Interviewer: The target is a CENP-V/GFA domain-containing protein from Alphaproteobacteria.

Target sequence: MTQPNLPLTGACLCGAVHLHVTAAPLLTLACHCRDCQKLAASAYSLTAMFPANAVTTTGELVLGGLHSEERKHYYCPSCLSFVLSRLKAAPERVNLRASLLDDLTWFTPFVEIMTEEKQLWAKVPAPHSYARFPTTAEELADLMDEYAKTIAPPPPPSPGTGPA

Starting minibinder: RRFPFRFFDDDDDDDRFTPADLRLYRRFFGNDIEEYFFDSPDFQRFLRQQGLDDPDRVLTARDFLGFILYLIFHD

Backbone model:
């Protein structure tokens, strides 16, 4: 897994909504649950979680999907591309539909969840796999820390660390 | 229409929160958890999907933490 080249840019299918991202993702996810299959029109969803203050959108967004006070699903009103979700419980984070980013060469799911609902033929190369999902905030923090270390570039060699 | 709701359940040690759990919980709920619980279609959907929707089951603060984590990991 590698760091993205920042800034990241993206757009919805029709181009009316643009994305600009100035920080590395906190985590990358694939979800196999039946709701995410319907939301993504796919065997699983692909999500890049970013700091909310690193993500800027232009163009109009409207609510769709399973929106409530707890969770807002935002769409382009013209092409109906799902763009991102925001959570009341975690306002400092956004879950971005990764496929809208122009450069996906860095993107691989780090965690896959809800594999008990996966299509039998689907395979995701995530190093962490859950039948359901992590159930403690400490486990979430540990995954994010491990992800950050996994995408961090190695430190440069120090002069004189090899044998003379 | 009101669910039986317990903020903490002393009957089961598995319901204890870690400090990290408590920080996440406090960011969202404060003291208004009952209001969000009754008006939350996402929470009701979560309970059904996880097999936790027995109307006689006493819901706990751990169930709400599970819901927050569910939302964080899902779109």
């Amino acid at each position: 897994m590698t760091q993205p080249n920042l800034p990241l840019t993206g757009a919805c299918l029709c181009g009316a909504v643009h994305l600009h991202v100035t920080a590395a993702p906190l985590l990358t996810l694939a979800c196999h649950c039946r709701d995410c299959q319907k939301l993504a029109a796919s065997a699983y969803s692909l999500t890049a979680m970013f700091p909310a203050n690193a993500v800027t959108t232009t163009g109009e967004l409207v609510l769709g999907g399973l929106h409530s006070e707890e969770r807002k699903h935002y769409y382009c009103p013209s092409c109906l591309s799902f763009v991102l979700s925001r959570l009341k419980a975690a306002p400092e984070r956004v879950n971005l539909r990764a496929s809208l980013l122009d450069d996906l060469t860095w993107f691989t799911p780090f965690v896959e969840i809800m594999t008990e609902e996966k299509q039998l033929w689907a395979k995701v190369p995530a190093p962490h796999s859950y039948a359901r999902f992590p159930t403690t905030a400490e486990e979430l923090a540990d995954l994010m820390d491990e992800y950050a270390k996994t995408i961090a570039p190695p430190p440069p060699p120090s002069p004189g660390t090899g044998p003379a | 229409r009101r669910f039986p709701f317990r903020f903490f359940d002393d009957d089961d040690d598995d319901d204890r929160f870690t400090p990290a759990d408590l920080r996440l919980y406090r960011r969202f709920f404060g003291n208004d958890i009952e209001e969000y619980f009754f008006d939350s279609p996402d929470f009701q959907r979560f309970l059904r999907q996880q097999g936790l929707d027995d109307p006689d089951r006493v819901l706990t603060a751990r169930d709400f933490l599970g819901f927050i984590l569910y939302l964080i990991f899902h779109d």

Designer: All structures and binding changes here are computed predictions, not measurements.

Interviewer: Round one changes the binder's serine 40 to asparagine and aspartate 42 to glutamine. Tighter, looser or the same?

Designer: Looser, by prediction. Ser40 hydrogen bonds to target Glu70, while Asp42 hydrogen bonds to target Ser68 and forms a salt bridge with target Arg71. The variant has no reliable placement; losing that charge pair may contribute.

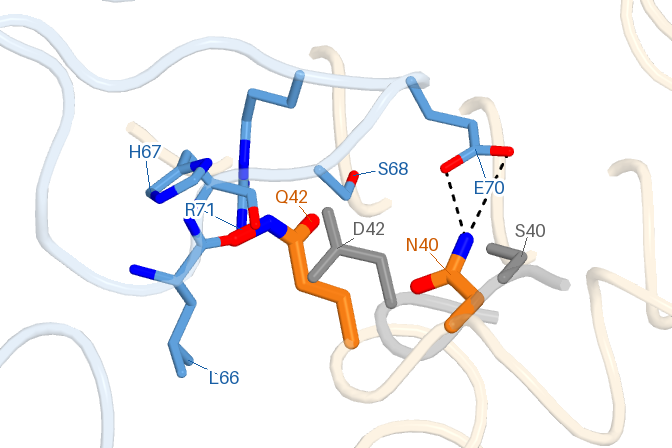
Serine 40 to asparagine and aspartate 42 to glutamine near target Ser68, Glu70 and Arg71, with old side chains gray, new ones orange and target residues blue. In every panel, a dashed line is a polar contact in that particular model; a bond that most other predictions lack is treated as absent in the text.

Interviewer: Are alanine 20 to histidine and arginine 27 to asparagine worth keeping?

Designer: Not especially; predicted binding barely changes. His20 rests against target Ala137, which alanine only grazes. Asn27 trades a salt bridge with target Glu92 for a hydrogen bond to the backbone of target Ala89. Gains and losses may cancel, and the parent sequence stays.

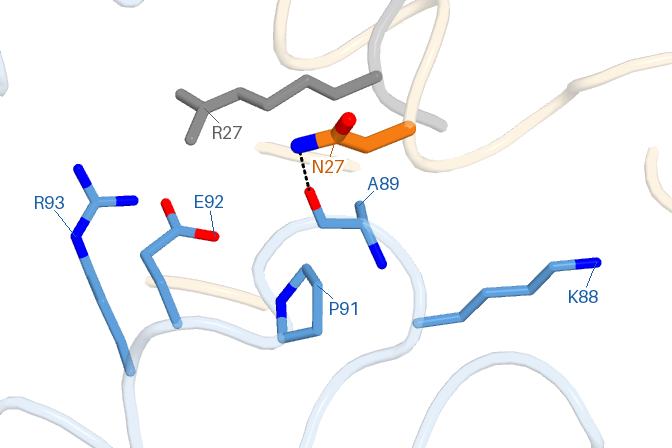
Arginine 27 to asparagine near target Ala89 and Glu92.

Interviewer: Should leucine 24 to lysine, arginine 27 to glutamate and histidine 74 to leucine weaken binding?

Designer: Yes, that is the prediction. In the parent sequence, Leu24 touches target Ala137, and His74 lies among target Cys31, Cys33, Ile113 and Met114. Glu27 might repel target Glu92, but without a dependable bound structure the cause is uncertain.

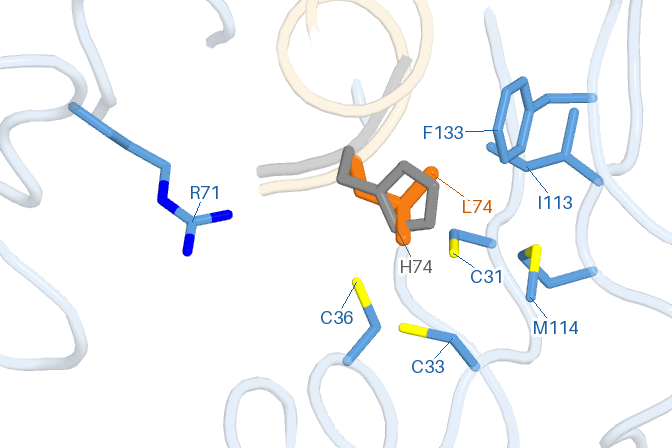
Histidine 74 to leucine near target Cys31, Cys33 and Met114.

Interviewer: Do arginine 27 to lysine and aspartate 75 to leucine help or harm?

Designer: They harm predicted binding, leaving no clear docking. Lysine keeps the positive charge, but leucine cannot reproduce Asp75's salt bridge to target Arg97 or its hydrogen bond to target Thr47, making it the likelier cause.

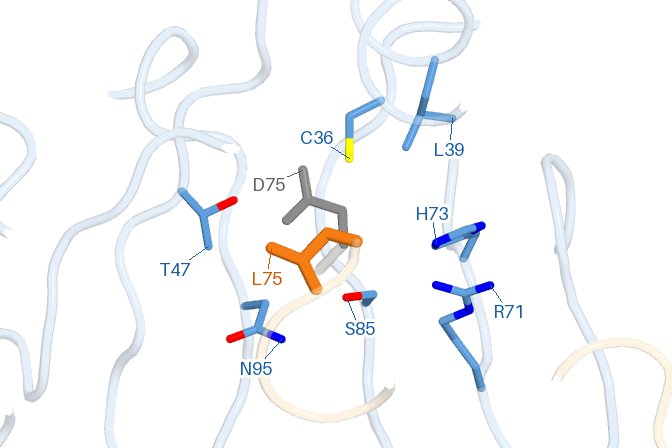
Aspartate 75 to leucine near target Thr47, His73 and Ser85.

Interviewer: What is the verdict on phenylalanine 28 to tryptophan with isoleucine 72 to tyrosine?

Designer: About the same modelled binding, so neither is kept. Trp28 shifts from target Glu70 and Lys88 toward target Ala90. Tyr72 reaches target Met49 and Arg93 but leaves target Leu87. The larger rings seem to fit by exchanging contacts.

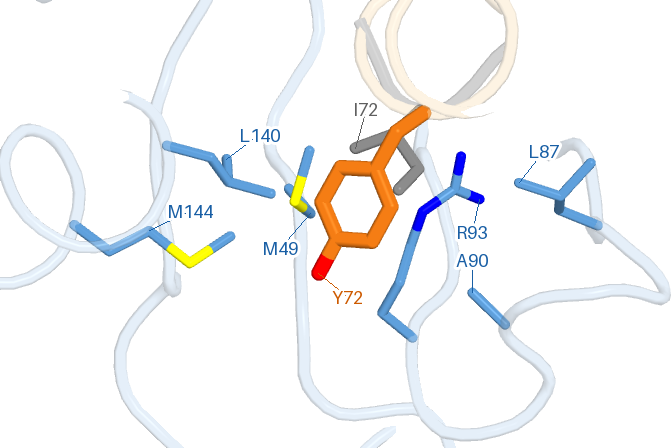
Isoleucine 72 to tyrosine near target Met49, Leu87 and Arg93.

Interviewer: Would you keep glutamine 50 to tryptophan, histidine 74 to valine and aspartate 75 to serine?

Designer: No, expected binding declines, and the arrangement becomes uncertain. The substitutions remove the Gln50 amide that hydrogen bonds to target Arg132, the His74 ring beside the target's cysteines, and Asp75's side-chain charge. Any could matter.

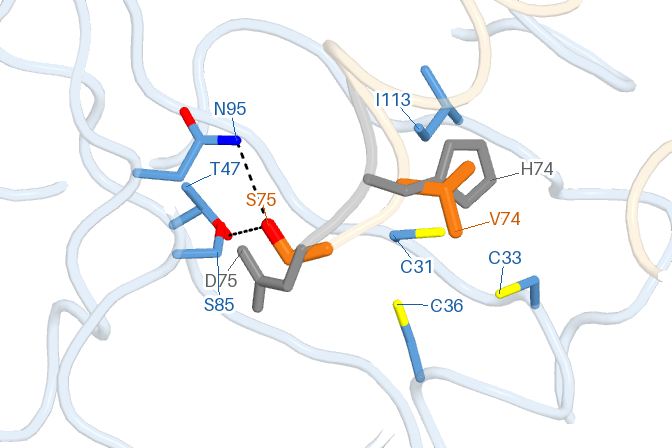
Histidine 74 to valine and aspartate 75 to serine near target Cys31, Cys33 and Thr47.

Interviewer: Should phenylalanine 73 to isoleucine with aspartate 75 to leucine bind worse than the parent sequence?

Designer: Yes, it is predicted to, with no convincing fit. Phe73 occupies a hydrophobic patch formed by target Leu29, Pro134, Leu140 and Leu143. Branched isoleucine might sit awkwardly there, but Asp75's polar side chain is also gone again.

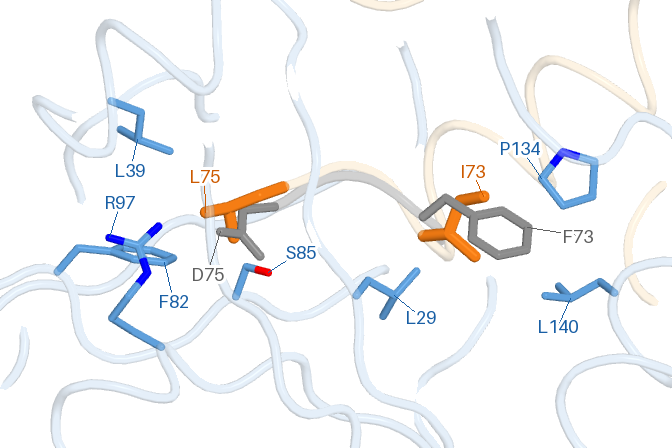
Phenylalanine 73 to isoleucine and aspartate 75 to leucine near target Leu29, Arg97 and Pro134.

Interviewer: Tell me plainly whether leucine 71 to alanine and aspartate 75 to alanine help or harm.

Designer: They harm computed binding, and no trustworthy complex emerges. Binder Leu71 lies against target Glu70, Arg71 and Leu87. Alanine is probably too short to fill that space, and at binder position 75 it offers no side-chain charge.

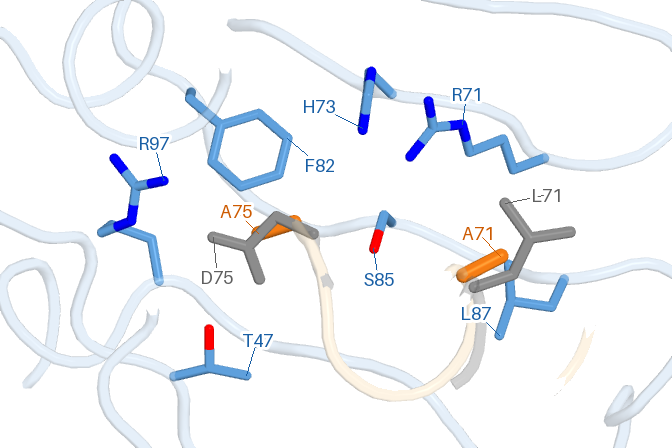
Leucine 71 to alanine and aspartate 75 to alanine near target Arg71, Leu87 and Arg97.

Interviewer: Glycine 66 to asparagine with phenylalanine 73 to leucine: tighter, looser or the same?

Designer: Tighter in the prediction, so this becomes the parent sequence. Both sit in the binder's fourth helix. Asn66 settles against target Phe133, which glycine scarcely reaches, while Leu73 retains target Leu29 and Pro134 but releases target Leu140 and Leu143.

Elsewhere, binder Arg62 gains a hydrogen bond to the backbone of target Thr135, and binder Asp75 switches its side-chain hydrogen bonding from target Thr47 to target His73 and Ser85. The helix may seat better, though neither substitution can be credited alone.

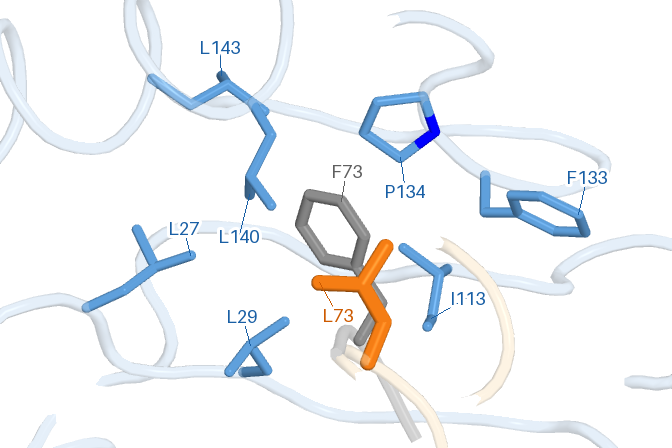
Phenylalanine 73 to leucine near target Leu29, Pro134 and Leu140.

Interviewer: Are glutamine 49 to isoleucine and leucine 69 to lysine worth adopting?

Designer: No, predicted binding declines, with the binder's position unresolved. Isoleucine cannot make Gln49's hydrogen bond to target Asp35. Lysine brings a charge where Leu69 meets target Phe133, Thr135 and Thr136, and burying it could be costly.

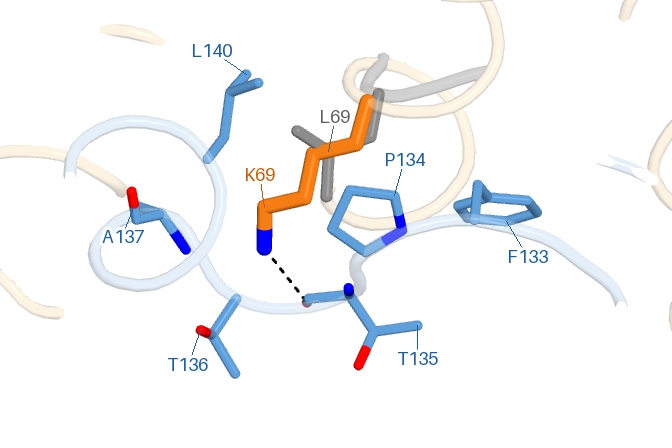
Leucine 69 to lysine near target Phe133, Thr135 and Thr136.

Interviewer: Do you expect worse binding from phenylalanine 28 to methionine, glutamate 34 to proline and glutamine 50 to methionine?

Designer: No, it is predicted to be far better, and all three enter the parent sequence. Met28, in the first helix, keeps target Glu70 and Ala89 and adds target Leu87. Met50, in the third, gives up a hydrogen bond to target Arg132 and instead nestles against target Met114, Arg132 and Phe133.

Flexible, nonpolar methionine may follow these surfaces better. Pro34 has no steady target contact but could stiffen its loop. Their separate contributions are unknown.

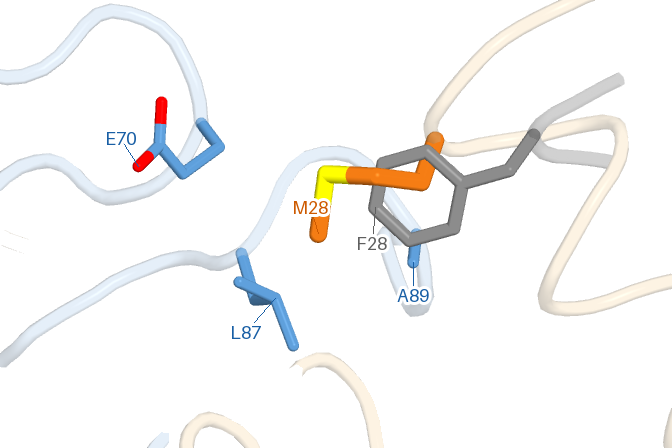
Phenylalanine 28 to methionine near target Glu70, Leu87 and Ala89.

Interviewer: Do aspartate 21 to threonine and leucine 71 to phenylalanine help or harm?

Designer: They greatly harm predicted binding, and the variant cannot be placed reliably. Asp21 hydrogen bonds to the backbone of target Ala137, and binder Leu71 fits against target Arg71 and Leu87. Threonine may lose that bond, or the ring may be too bulky.

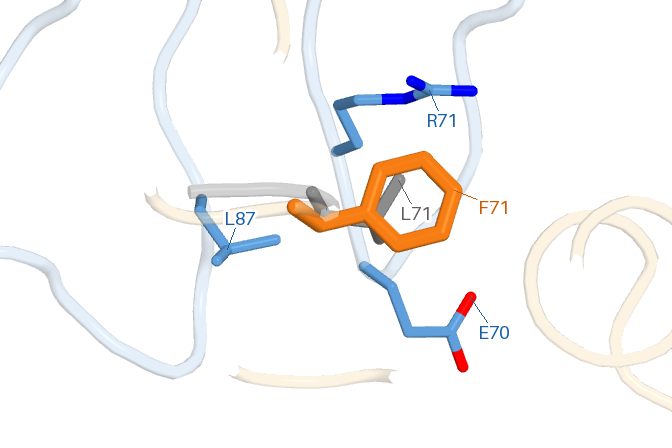
Leucine 71 to phenylalanine near target Glu70, Arg71 and Leu87.

Interviewer: Your verdict on leucine 69 to valine with leucine 71 to phenylalanine?

Designer: Far looser, as modelled. Val69 trades target Thr135 for target Pro134. Phe71 loses target Leu87, and binder Asp75 loses the salt bridge it makes to target Arg71 in the current parent sequence. Phe71 is common to this round and the previous one, suggesting a poor fit, though it never appears alone.

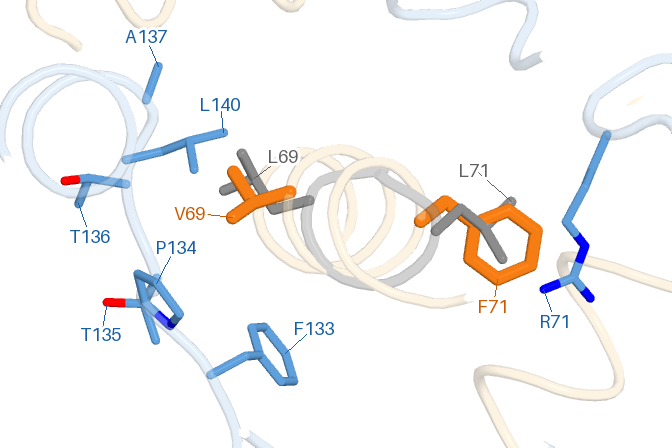
Leucine 69 to valine and leucine 71 to phenylalanine near target Arg71, Pro134 and Thr136.

Interviewer: Would aspartate 11 to proline and phenylalanine 37 to isoleucine be worth keeping?

Designer: Yes, expected binding improves, and both join the parent sequence. Pro11 lies in a loop without steady target contact, and Ile37, in the second helix, touches target Glu70 as phenylalanine does. Binder Tyr36 regains a hydrogen bond to target Lys88, but the contacts do not clearly explain the gain.

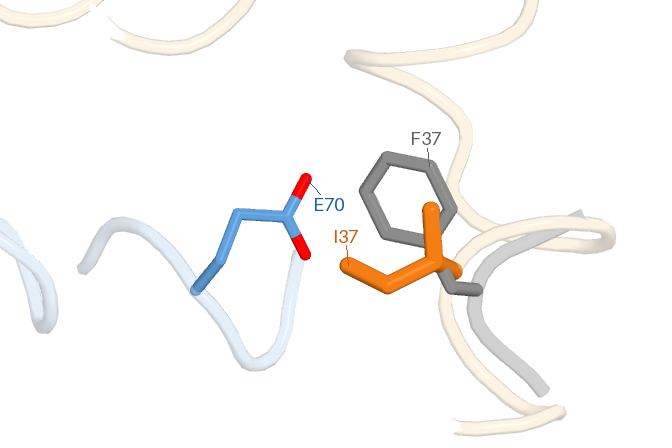
Phenylalanine 37 to isoleucine near target Glu70.

Interviewer: Should glutamine 49 to arginine with alanine 61 to aspartate bind worse?

Designer: No, about the same by prediction, so the parent sequence stands. Arg49 replaces a hydrogen bond to target Asp35 with salt bridges to target Asp35 and Glu117, while binder position 61 remains without a steady partner. The cost of pulling charges from water may offset the new pairs.

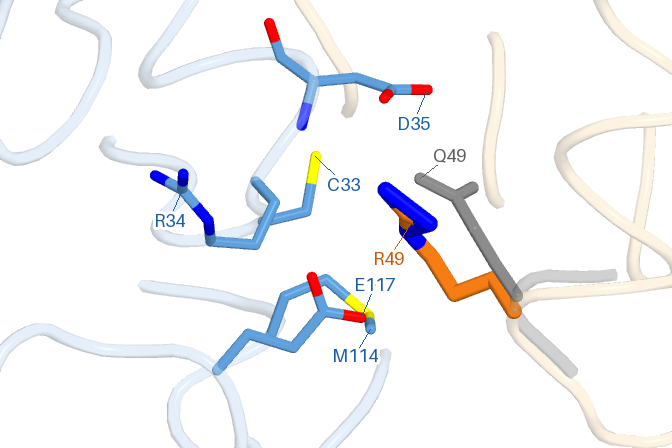
Glutamine 49 to arginine near target Asp35 and Glu117.

Interviewer: Serine 40 to tyrosine, leucine 69 to threonine and aspartate 75 to leucine: help or harm?

Designer: They severely harm computed binding, leaving no credible docking. In the parent sequence, Ser40 hydrogen bonds to target Ser68 and Glu70, and Leu69 touches target Thr135 and Thr136. Asp75 pairs with target Arg71 and hydrogen bonds to target His73, Ser85 and Asn95. Leucine cannot sustain that network, though all three substitutions may contribute.

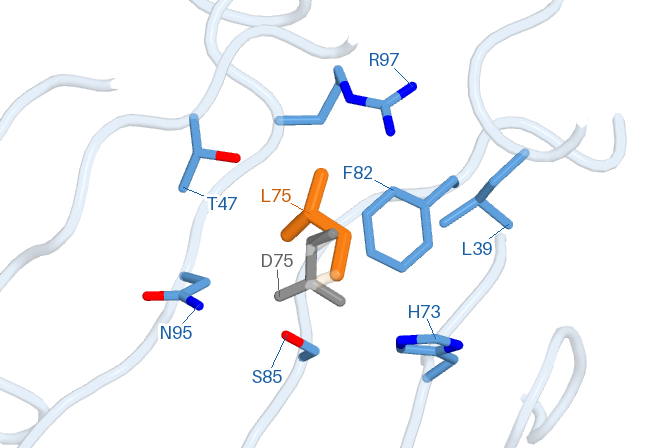
Aspartate 75 to leucine near target His73, Ser85 and Asn95.

Interviewer: Aspartate 39 to asparagine with arginine 57 to tyrosine: tighter, looser or the same?

Designer: About the same predicted binding, and neither is carried forward. Neither position steadily touches the target before or after, which probably explains it.

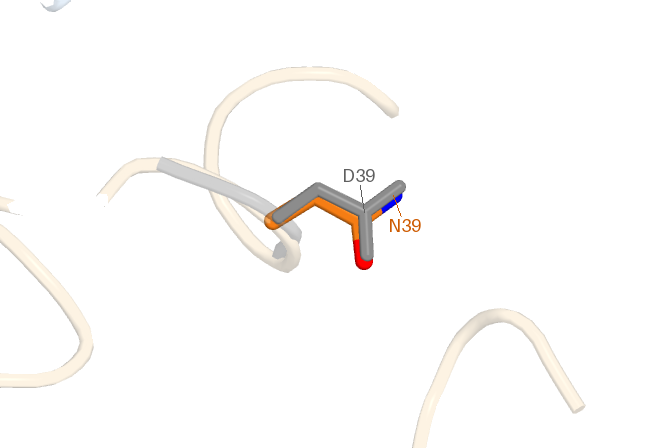
Aspartate 39 to asparagine, with no target residue close enough to draw.

Interviewer: Which design is best overall?

Designer: The one from round fourteen, predicted to bind far better than the start, with a confidently modelled interface. It carries Pro11, Met28, Pro34, Ile37, Met50, Asn66 and Leu73.

Final sequence: RRFPFRFFDDPDDDDRFTPADLRLYRRMFGNDIPEYIFDSPDFQRFLRQMGLDDPDRVLTARDFLNFILYLILHD

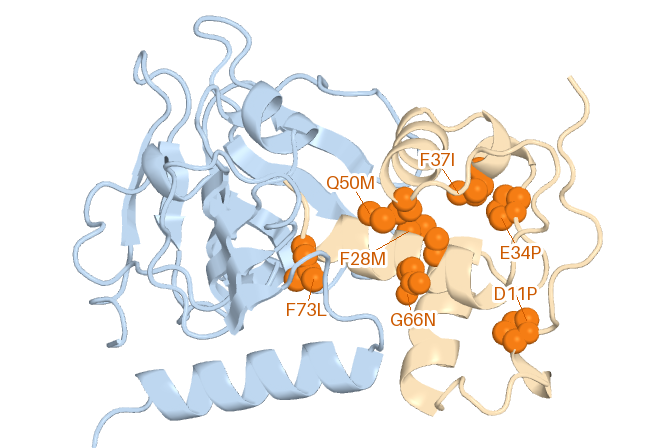
The whole final complex, with the target pale blue, the binder pale orange and side chains differing from the start as orange spheres.

Interviewer: So what does this target want from a binder?

Designer: The predictions favor a hydrophobic fourth helix followed by an acidic tip. Binder Leu69 meets target Thr135 and Thr136, binder Leu71 and Ile72 cover target Leu87, and binder Leu73 lies against target Leu29 and Pro134. Binder Asp75 reaches the polar site around target Arg71, His73, Ser85 and Asn95.

Around that core, they favor flexible nonpolar side chains at binder positions 28 and 50, asparagine at 66 against target Phe133, and small polar or acidic residues at 40 and 42 facing target Ser68. Isoleucine at 37 and the loop prolines accompany predicted gains for less clear reasons.

They argue against replacing binder Asp75 or His74, putting alanine or phenylalanine at 71, and putting lysine, valine or threonine at 69. Extra salt bridges at 49 and larger rings at 28 and 72 bring no evident benefit. Because every round combines substitutions, each of these preferences remains an inference.